# Side-chain requirements for a minibinder against a DUF3126 family protein

The site on this DUF3126 family protein from Hyphomicrobiales posed a mixed chemical problem. Its strands exposed aromatic and aliphatic side chains, bordered by acidic residues and a largely basic loop, so a binder had to cover nonpolar surface while accommodating charges of both signs.

Target sequence: MKPEEIKKLDAYFKRMFGPSFAVRARPRKDDSCEVYRNDEFVGVVYLDDEDGDRSFNFSMAILDVDLDA

Starting minibinder, 94 residues: SALAREAERRAIAAFGDAVKDKPDELKKSGNLGAVADKMLLAVGDAMRELGMAKDVSVDLDKKTVTIILKKTGETVIANLKSHVEAMIDYFANN

The predicted pose of the binder on its target:
């Protein structure tokens, strides 16, 4: 992903989920980026460009222990 | 611990990366079990590269990746069985 797209995704996550969220580049992957909340890794955003429309899919693993907090 | 949760989340993310990186094999494979085994091994390799693990092992039968954390010595077992099953079901039906 381009730095400009990562900045747009970062702004989007902050609008949607609050200022504690951040989107960061992955060093060796140009089709995805990482999502953090309060500096804790929470998931990945993947670029989906195969159907002729660009979209971004956020994947977050929710652990069983996360439900008890 | 927070480190144990991070290790588990990163193992699950590494499986997602492996699925994303191999779309042609998944779409055309007549042996999705063998593809899943390769993906589990790729998760093990990815976890070794992160630098948070002092040891990583992969159990292809149980579909688990076991990580021993450098900083705490904790053992984290990432169970990927449901992720493997979901992948196989999706590509077998498409």
């Amino acid at each position: 992903m381009k730095p400009e797209e990562i900045k747009k995704l970062d702004a989007y996550f902050k609008r949607m989920f609050g200022p504690s969220f951040a989107v960061r580049a992955r060093p060796r992957k140009d089709d995805s980026c990482e999502v953090y909340r309060n500096d804790e890794f929470v998931g990945v955003v993947y670029l989906d460009d195969e159907d002729g429309d660009r979209s971004f899919n956020f994947s977050m693993a929710i652990l069983d222990v996360d439900l008890d907090a | 611990s927070a480190l144990a949760r991070e290790a588990e989340r990163r193992a699950i993310a590494a499986f997602g990366d492996a699925v994303k990186d191999k779309p042609d094999e998944l779409k055309k494979s007549g042996n999705l079990g063998a593809v899943a085994d390769k993906m589990l091994l790729a998760v093990g390799d990815a976890m070794r590269e992160l630098g948070m693990a002092k040891d990583v092992s992969v159990d292809l039968d149980k579909k688990t990746v076991t990580i021993i954390l450098k900083k705490t010595g904790e053992t984290v077992i990432a169970n990927l069985k449901s992720h493997v099953e979901a992948m196989i079901d999706y590509f077998a039906n498409n």

All structures were computed, and every statement about binding rests on prediction rather than measurement.

The starting design, the first baseline, engaged the site through helix 1. Binder R5, R9 and R10 paired with target carboxylates, binder E8, I12 and A13 rested on nonpolar residues, and binder D17 and D21 faced the basic loop. Below, target residues are always marked as such; all others, and all mutations, belong to the binder.

## 1. G16P

When it came to G16P, predicted binding got worse. G16 had only grazed target Y46, and the mutant could not be placed reliably. Proline lacks a backbone amide hydrogen and may have distorted helix 1 here.

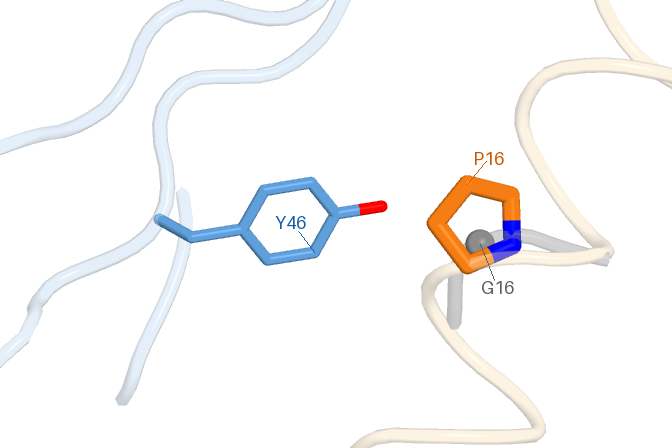
G16P overlaid on the baseline pose near target Y46, with the old side chain gray, the new one orange and target residues blue. In every panel, a dashed line is a polar contact in that particular model; the text follows the consensus of the predictions, so the two can differ.

## 2. R9H+R10Q

With R9H+R10Q, binding was predicted to be far poorer. R9 had formed salt bridges with target E40 and D66, while R10 had paired with target E34 and hydrogen-bonded to target Y36. No dependable pose emerged. Shorter, largely neutral side chains would forfeit those charge pairs, although the effects of the two mutations could not be separated.

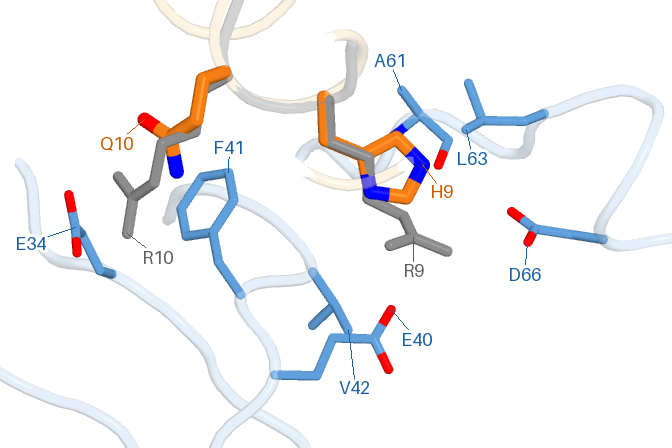
R9H+R10Q overlaid on the baseline pose near target E34, E40, F41 and D66.

## 3. R9W

For the R9W mutant, modelled binding deteriorated sharply. Besides pairing with carboxylates, R9 had lain against target F41 and L63. The mutant's placement was uncertain, but a rigid, neutral indole presumably could not replace a flexible chain with a charged tip.

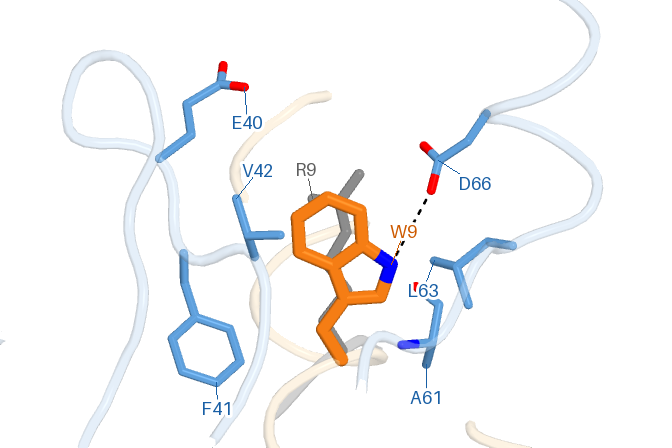
R9W with target E40, F41, L63 and D66.

## 4. R10W

Our calculations indicated that R10W strongly disfavored complex formation. R10 had contacted target E34, Y36 and F41, whereas the mutant yielded no trustworthy arrangement. Tryptophan may have been too bulky for the space beside these aromatic rings.

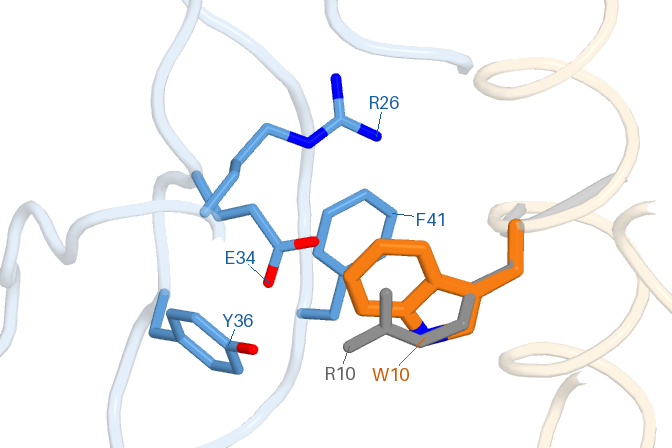
R10W overlaid on the baseline pose near target E34, Y36 and F41.

## 5. D17E

As for D17E, predicted binding got much worse. D17 had formed a salt bridge with target R26, touched target K29 and hydrogen-bonded to target Y46. The mutant's contacts could not be assigned. Since glutamate preserved the charge, its extra methylene may have put the carboxylate out of register with these partners.

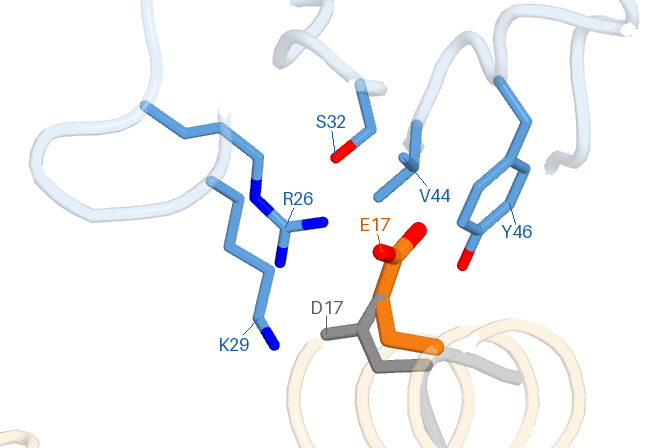
D17E overlaid on the baseline pose near target R26, K29 and Y46.

## 6. A13I

With A13I, binding was predicted to be better. Alanine had reached only target F41; isoleucine also reached target G43, V44 and A61, and R9 gained contact with target A61. The larger, branched side chain probably filled vacant space over the strands and buried more nonpolar surface. This mutant became the baseline.

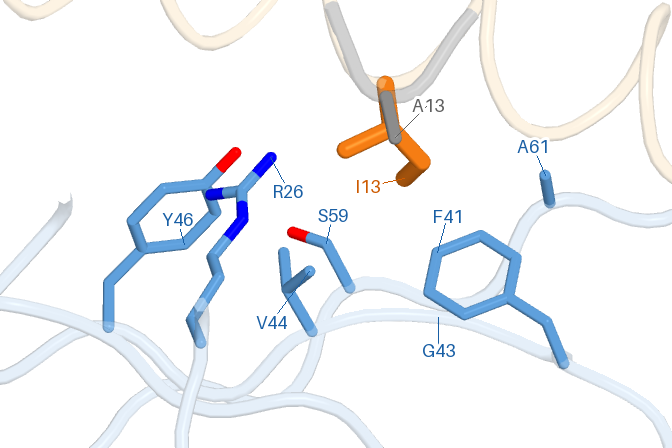
A13I with target F41, G43, V44 and A61.

## 7. K22H

For the K22H mutant, modelled binding remained essentially unchanged. Neither lysine nor histidine made lasting contact with the target, which probably explained the indifference. The baseline kept K22.

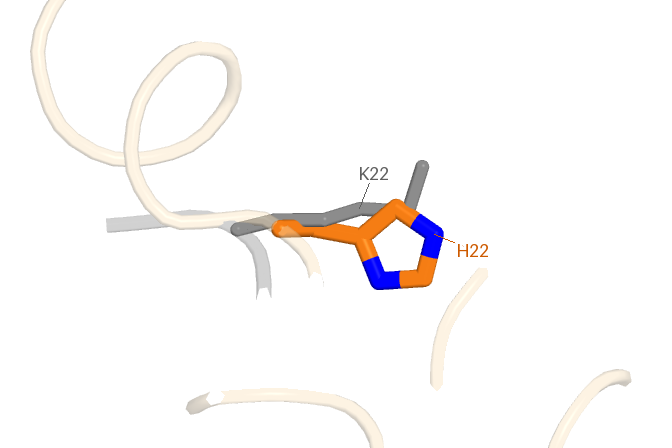
K22H, with no target residue close enough to be drawn.

## 8. R5Q+I12M+D21N

Our calculations indicated that R5Q+I12M+D21N strongly disfavored complex formation. In the baseline, R5 had paired with target E40 and covered target L63 and V65, I12 had rested on target A61, and D21 had paired with target K29, albeit near the like-charged target D31. The mutant had no well-defined pose. Lost charge pairs or altered packing could each have contributed.

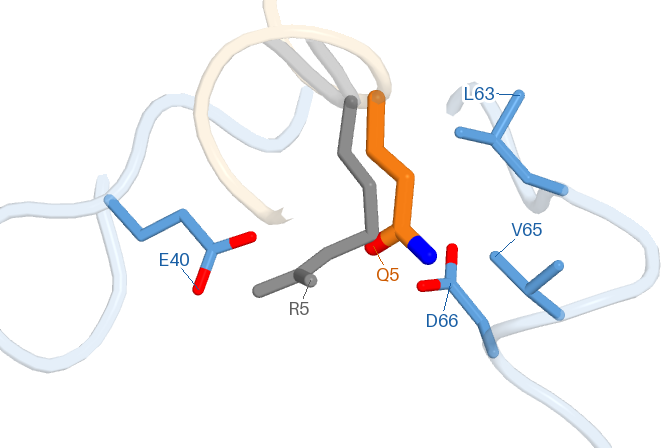
R5Q overlaid on the baseline pose near target E40, L63, V65 and D66.

## 9. R9L+D17V

When it came to R9L+D17V, predicted binding got worse. L9 still met target F41, A61 and L63, but lacked arginine's salt bridges to target E40 and D66 and its hydrogen bond to the target A61 backbone. V17 lay against target Y46, without aspartate's hydrogen bond to it or the salt bridge to target R26. Neighboring contacts also shifted, bringing R10 near the like-charged target R26. Nonpolar packing apparently did not compensate for the lost polar interactions.

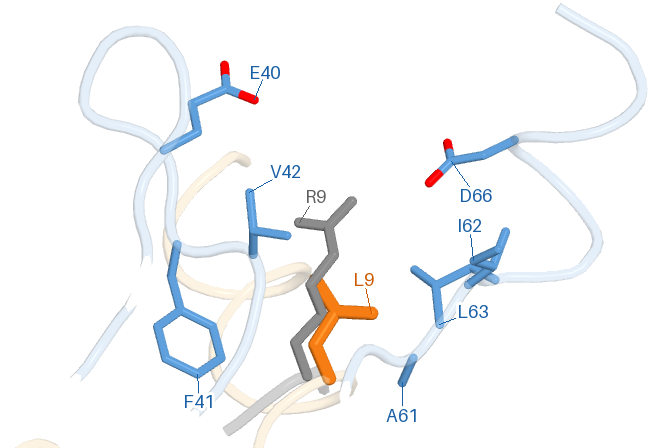
R9L with target E40, F41, A61, L63 and D66.

## 10. L3P+G16L+L41Y

With L3P+G16L+L41Y, binding was predicted to be better. Position 3 and position 41, in helix 2, had no persistent target contact before or after. L16 brushed target S59 as well as target Y46, which glycine had already grazed. Leucine may have stabilized helix 1, but the contacts neither explained the gain nor singled out a mutation. All three were carried forward.

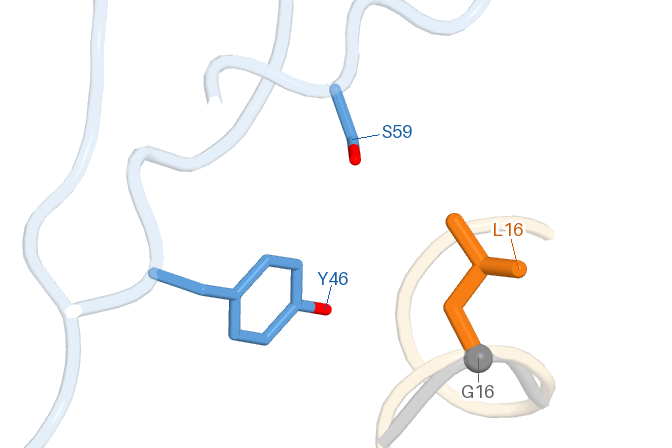
G16L with target Y46 and S59.

## 11. A2H+A4S

For the A2H+A4S mutant, modelled binding improved. Neither position 2, in the N-terminal loop, nor position 4, in helix 1, engaged the target consistently in either design. Nearby, R5 switched from target E40 to target D66, and R9 lost its hydrogen bond to the target A61 backbone. These shifts offered no clear explanation. Both mutations entered the baseline.

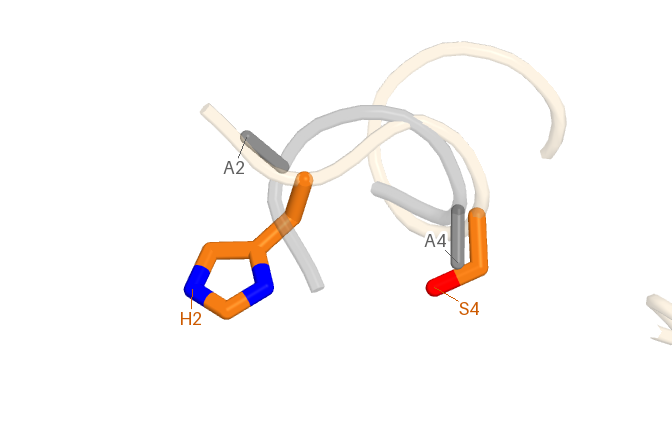
A2H+A4S, with no target residue near enough to be shown.

## 12. R5G

Our calculations indicated that R5G disfavored complex formation. Arginine had covered target L63 and V65 and paired with target D66; glycine kept only marginal contact with target L63. Removing the side chain probably exposed that nonpolar patch, and glycine may also have loosened the helix.

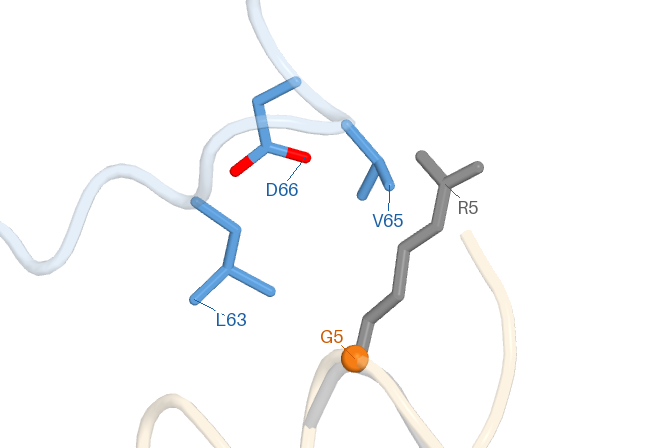
R5G with target L63, V65 and D66.

## 13. E8K+I12V+D17G

As for E8K+I12V+D17G, predicted binding got much worse. K8 and V12 preserved the contacts with target L63 and A61, respectively, and I13 additionally reached target S59 and M60. G17, however, lost aspartate's interactions with target R26 and K29 and its hydrogen bond to target Y46. Position 17 was thus a plausible cause, although this mutant did not isolate it.

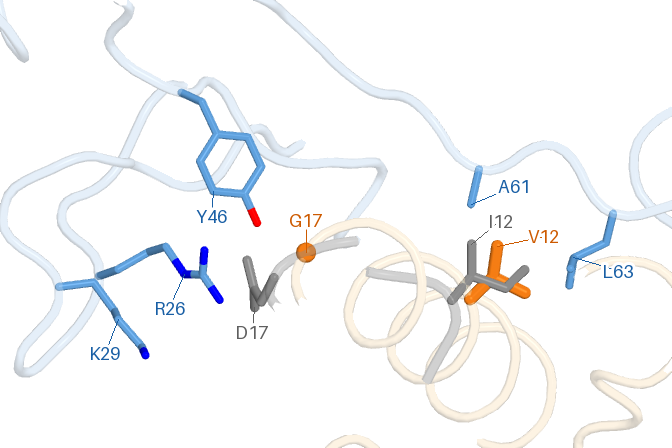
I12V+D17G with target R26, K29, Y46 and A61.

## 14. E8S+R10Y

With E8S+R10Y, binding was predicted to be poorer. S8 still touched target L63. Y10 retained the hydrogen bond to target Y36 and contact with target F41, but not the salt bridge to target E34. Elsewhere, E6 gained contact with target E40 and a hydrogen bond to the target F41 backbone, and R9 reached target V42. Tyrosine's bulk, the lost charge pair or serine's low helix propensity may have outweighed these additions.

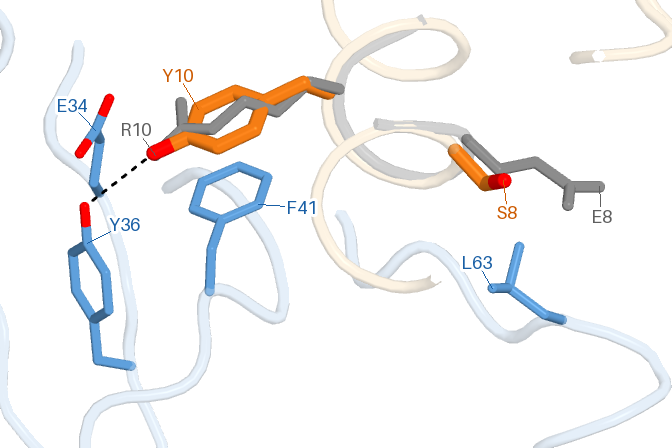
E8S+R10Y with target E34, Y36, F41 and L63.

## 15. R5Y+R10H

For the R5Y+R10H mutant, modelled binding stayed about the same. Y5 covered target L63 and V65 without pairing with target D66, and H10 kept target F41 while losing target E34 and Y36. E6 and R9 gained the same contacts as in the preceding mutant. The salt bridges of R5 and R10 therefore appeared dispensable in this combination, perhaps because packing was preserved and neighbors compensated. The baseline was retained.

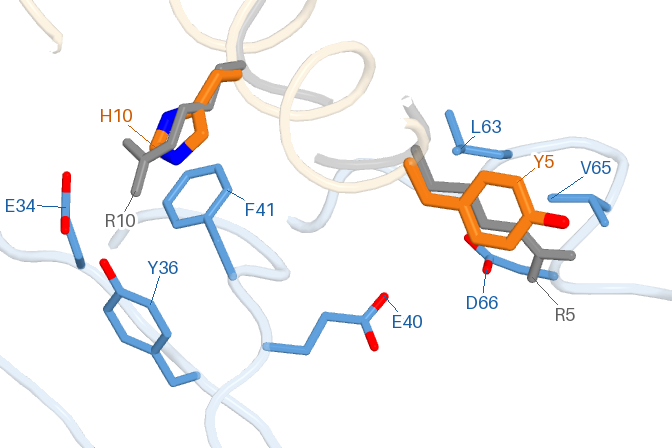
R5Y+R10H with target E34, Y36, F41, L63, V65 and D66.

## 16. R5I+E8F+I12Q

Our calculations indicated that R5I+E8F+I12Q strongly disfavored complex formation. I5 and F8 maintained their predecessors' packing, but the salt bridge from position 5 to target D66 disappeared. Where I12 had rested on target A61, Q12 only skimmed target A61 and L63. R9 regained its hydrogen bond to the target A61 backbone. A polar amide may have suited this nonpolar patch poorly, though the other mutations could have shared responsibility.

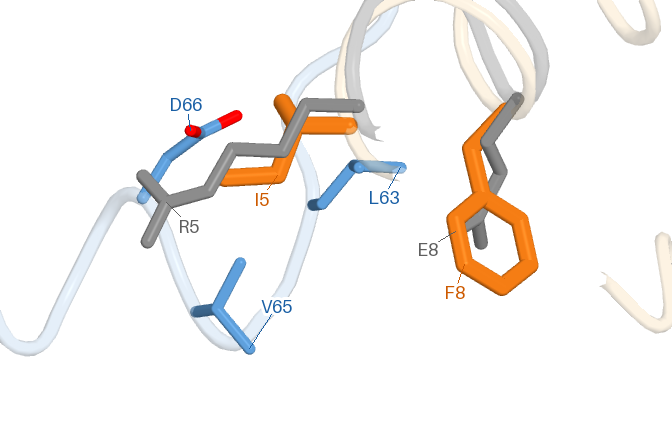
R5I+E8F with target L63, V65 and D66.

## 17. P23S

When it came to P23S, predicted binding got better. Neither residue at this helix 1 position held a contact with the target, so contacts did not explain the result. Releasing proline's backbone constraint may have helped indirectly. The mutation was kept.

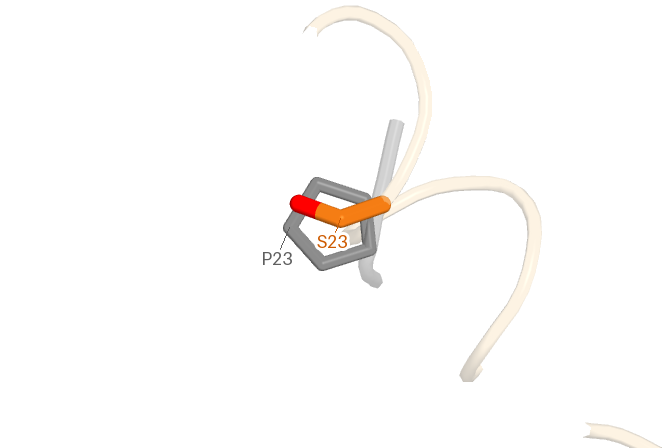
P23S, with no target residue within drawing range.

## Final design and requirements of the site

The best design carried A2H+L3P+A4S+A13I+G16L+P23S+L41Y and was predicted to bind far better than the starting design.

Final sequence: SHPSREAERRAIIAFLDAVKDKSDELKKSGNLGAVADKMLYAVGDAMRELGMAKDVSVDLDKKTVTIILKKTGETVIANLKSHVEAMIDYFANN

Its confidently modelled interface remained centered on helix 1 and also included E6 against target F41 and a salt bridge from E49, in helix 2, to target R28.

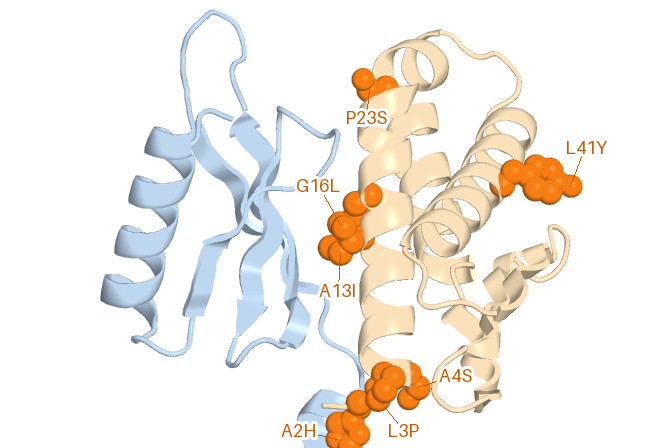
The final complex, with the target pale blue, the binder pale orange and side chains that differ from the start as orange spheres.

The predictions favored a helix with a nonpolar center and complementary charges on either side. At the center, isoleucines at positions 12 and 13 together covered target F41, V44 and A61, with the direct evidence coming from position 13. On one side, R9 reached target E40 and D66. On the other, the short carboxylate of D17 met target R26 and Y46, while D21 paired with target K29. Position 5 appeared to need a side chain large enough to cover target L63 and V65. Arginine suited positions 5 and 10, although tyrosine and histidine, respectively, were tolerated together.

The predictions disfavored tryptophan at position 9 or 10, glycine at 5, proline at 16 and even the conservative glutamate at 17. Every mutant that replaced R9, I12 or D17 fared worse, although I12 was never changed alone. Several predicted gains came from positions with little or no target contact, making such positions worth varying as well.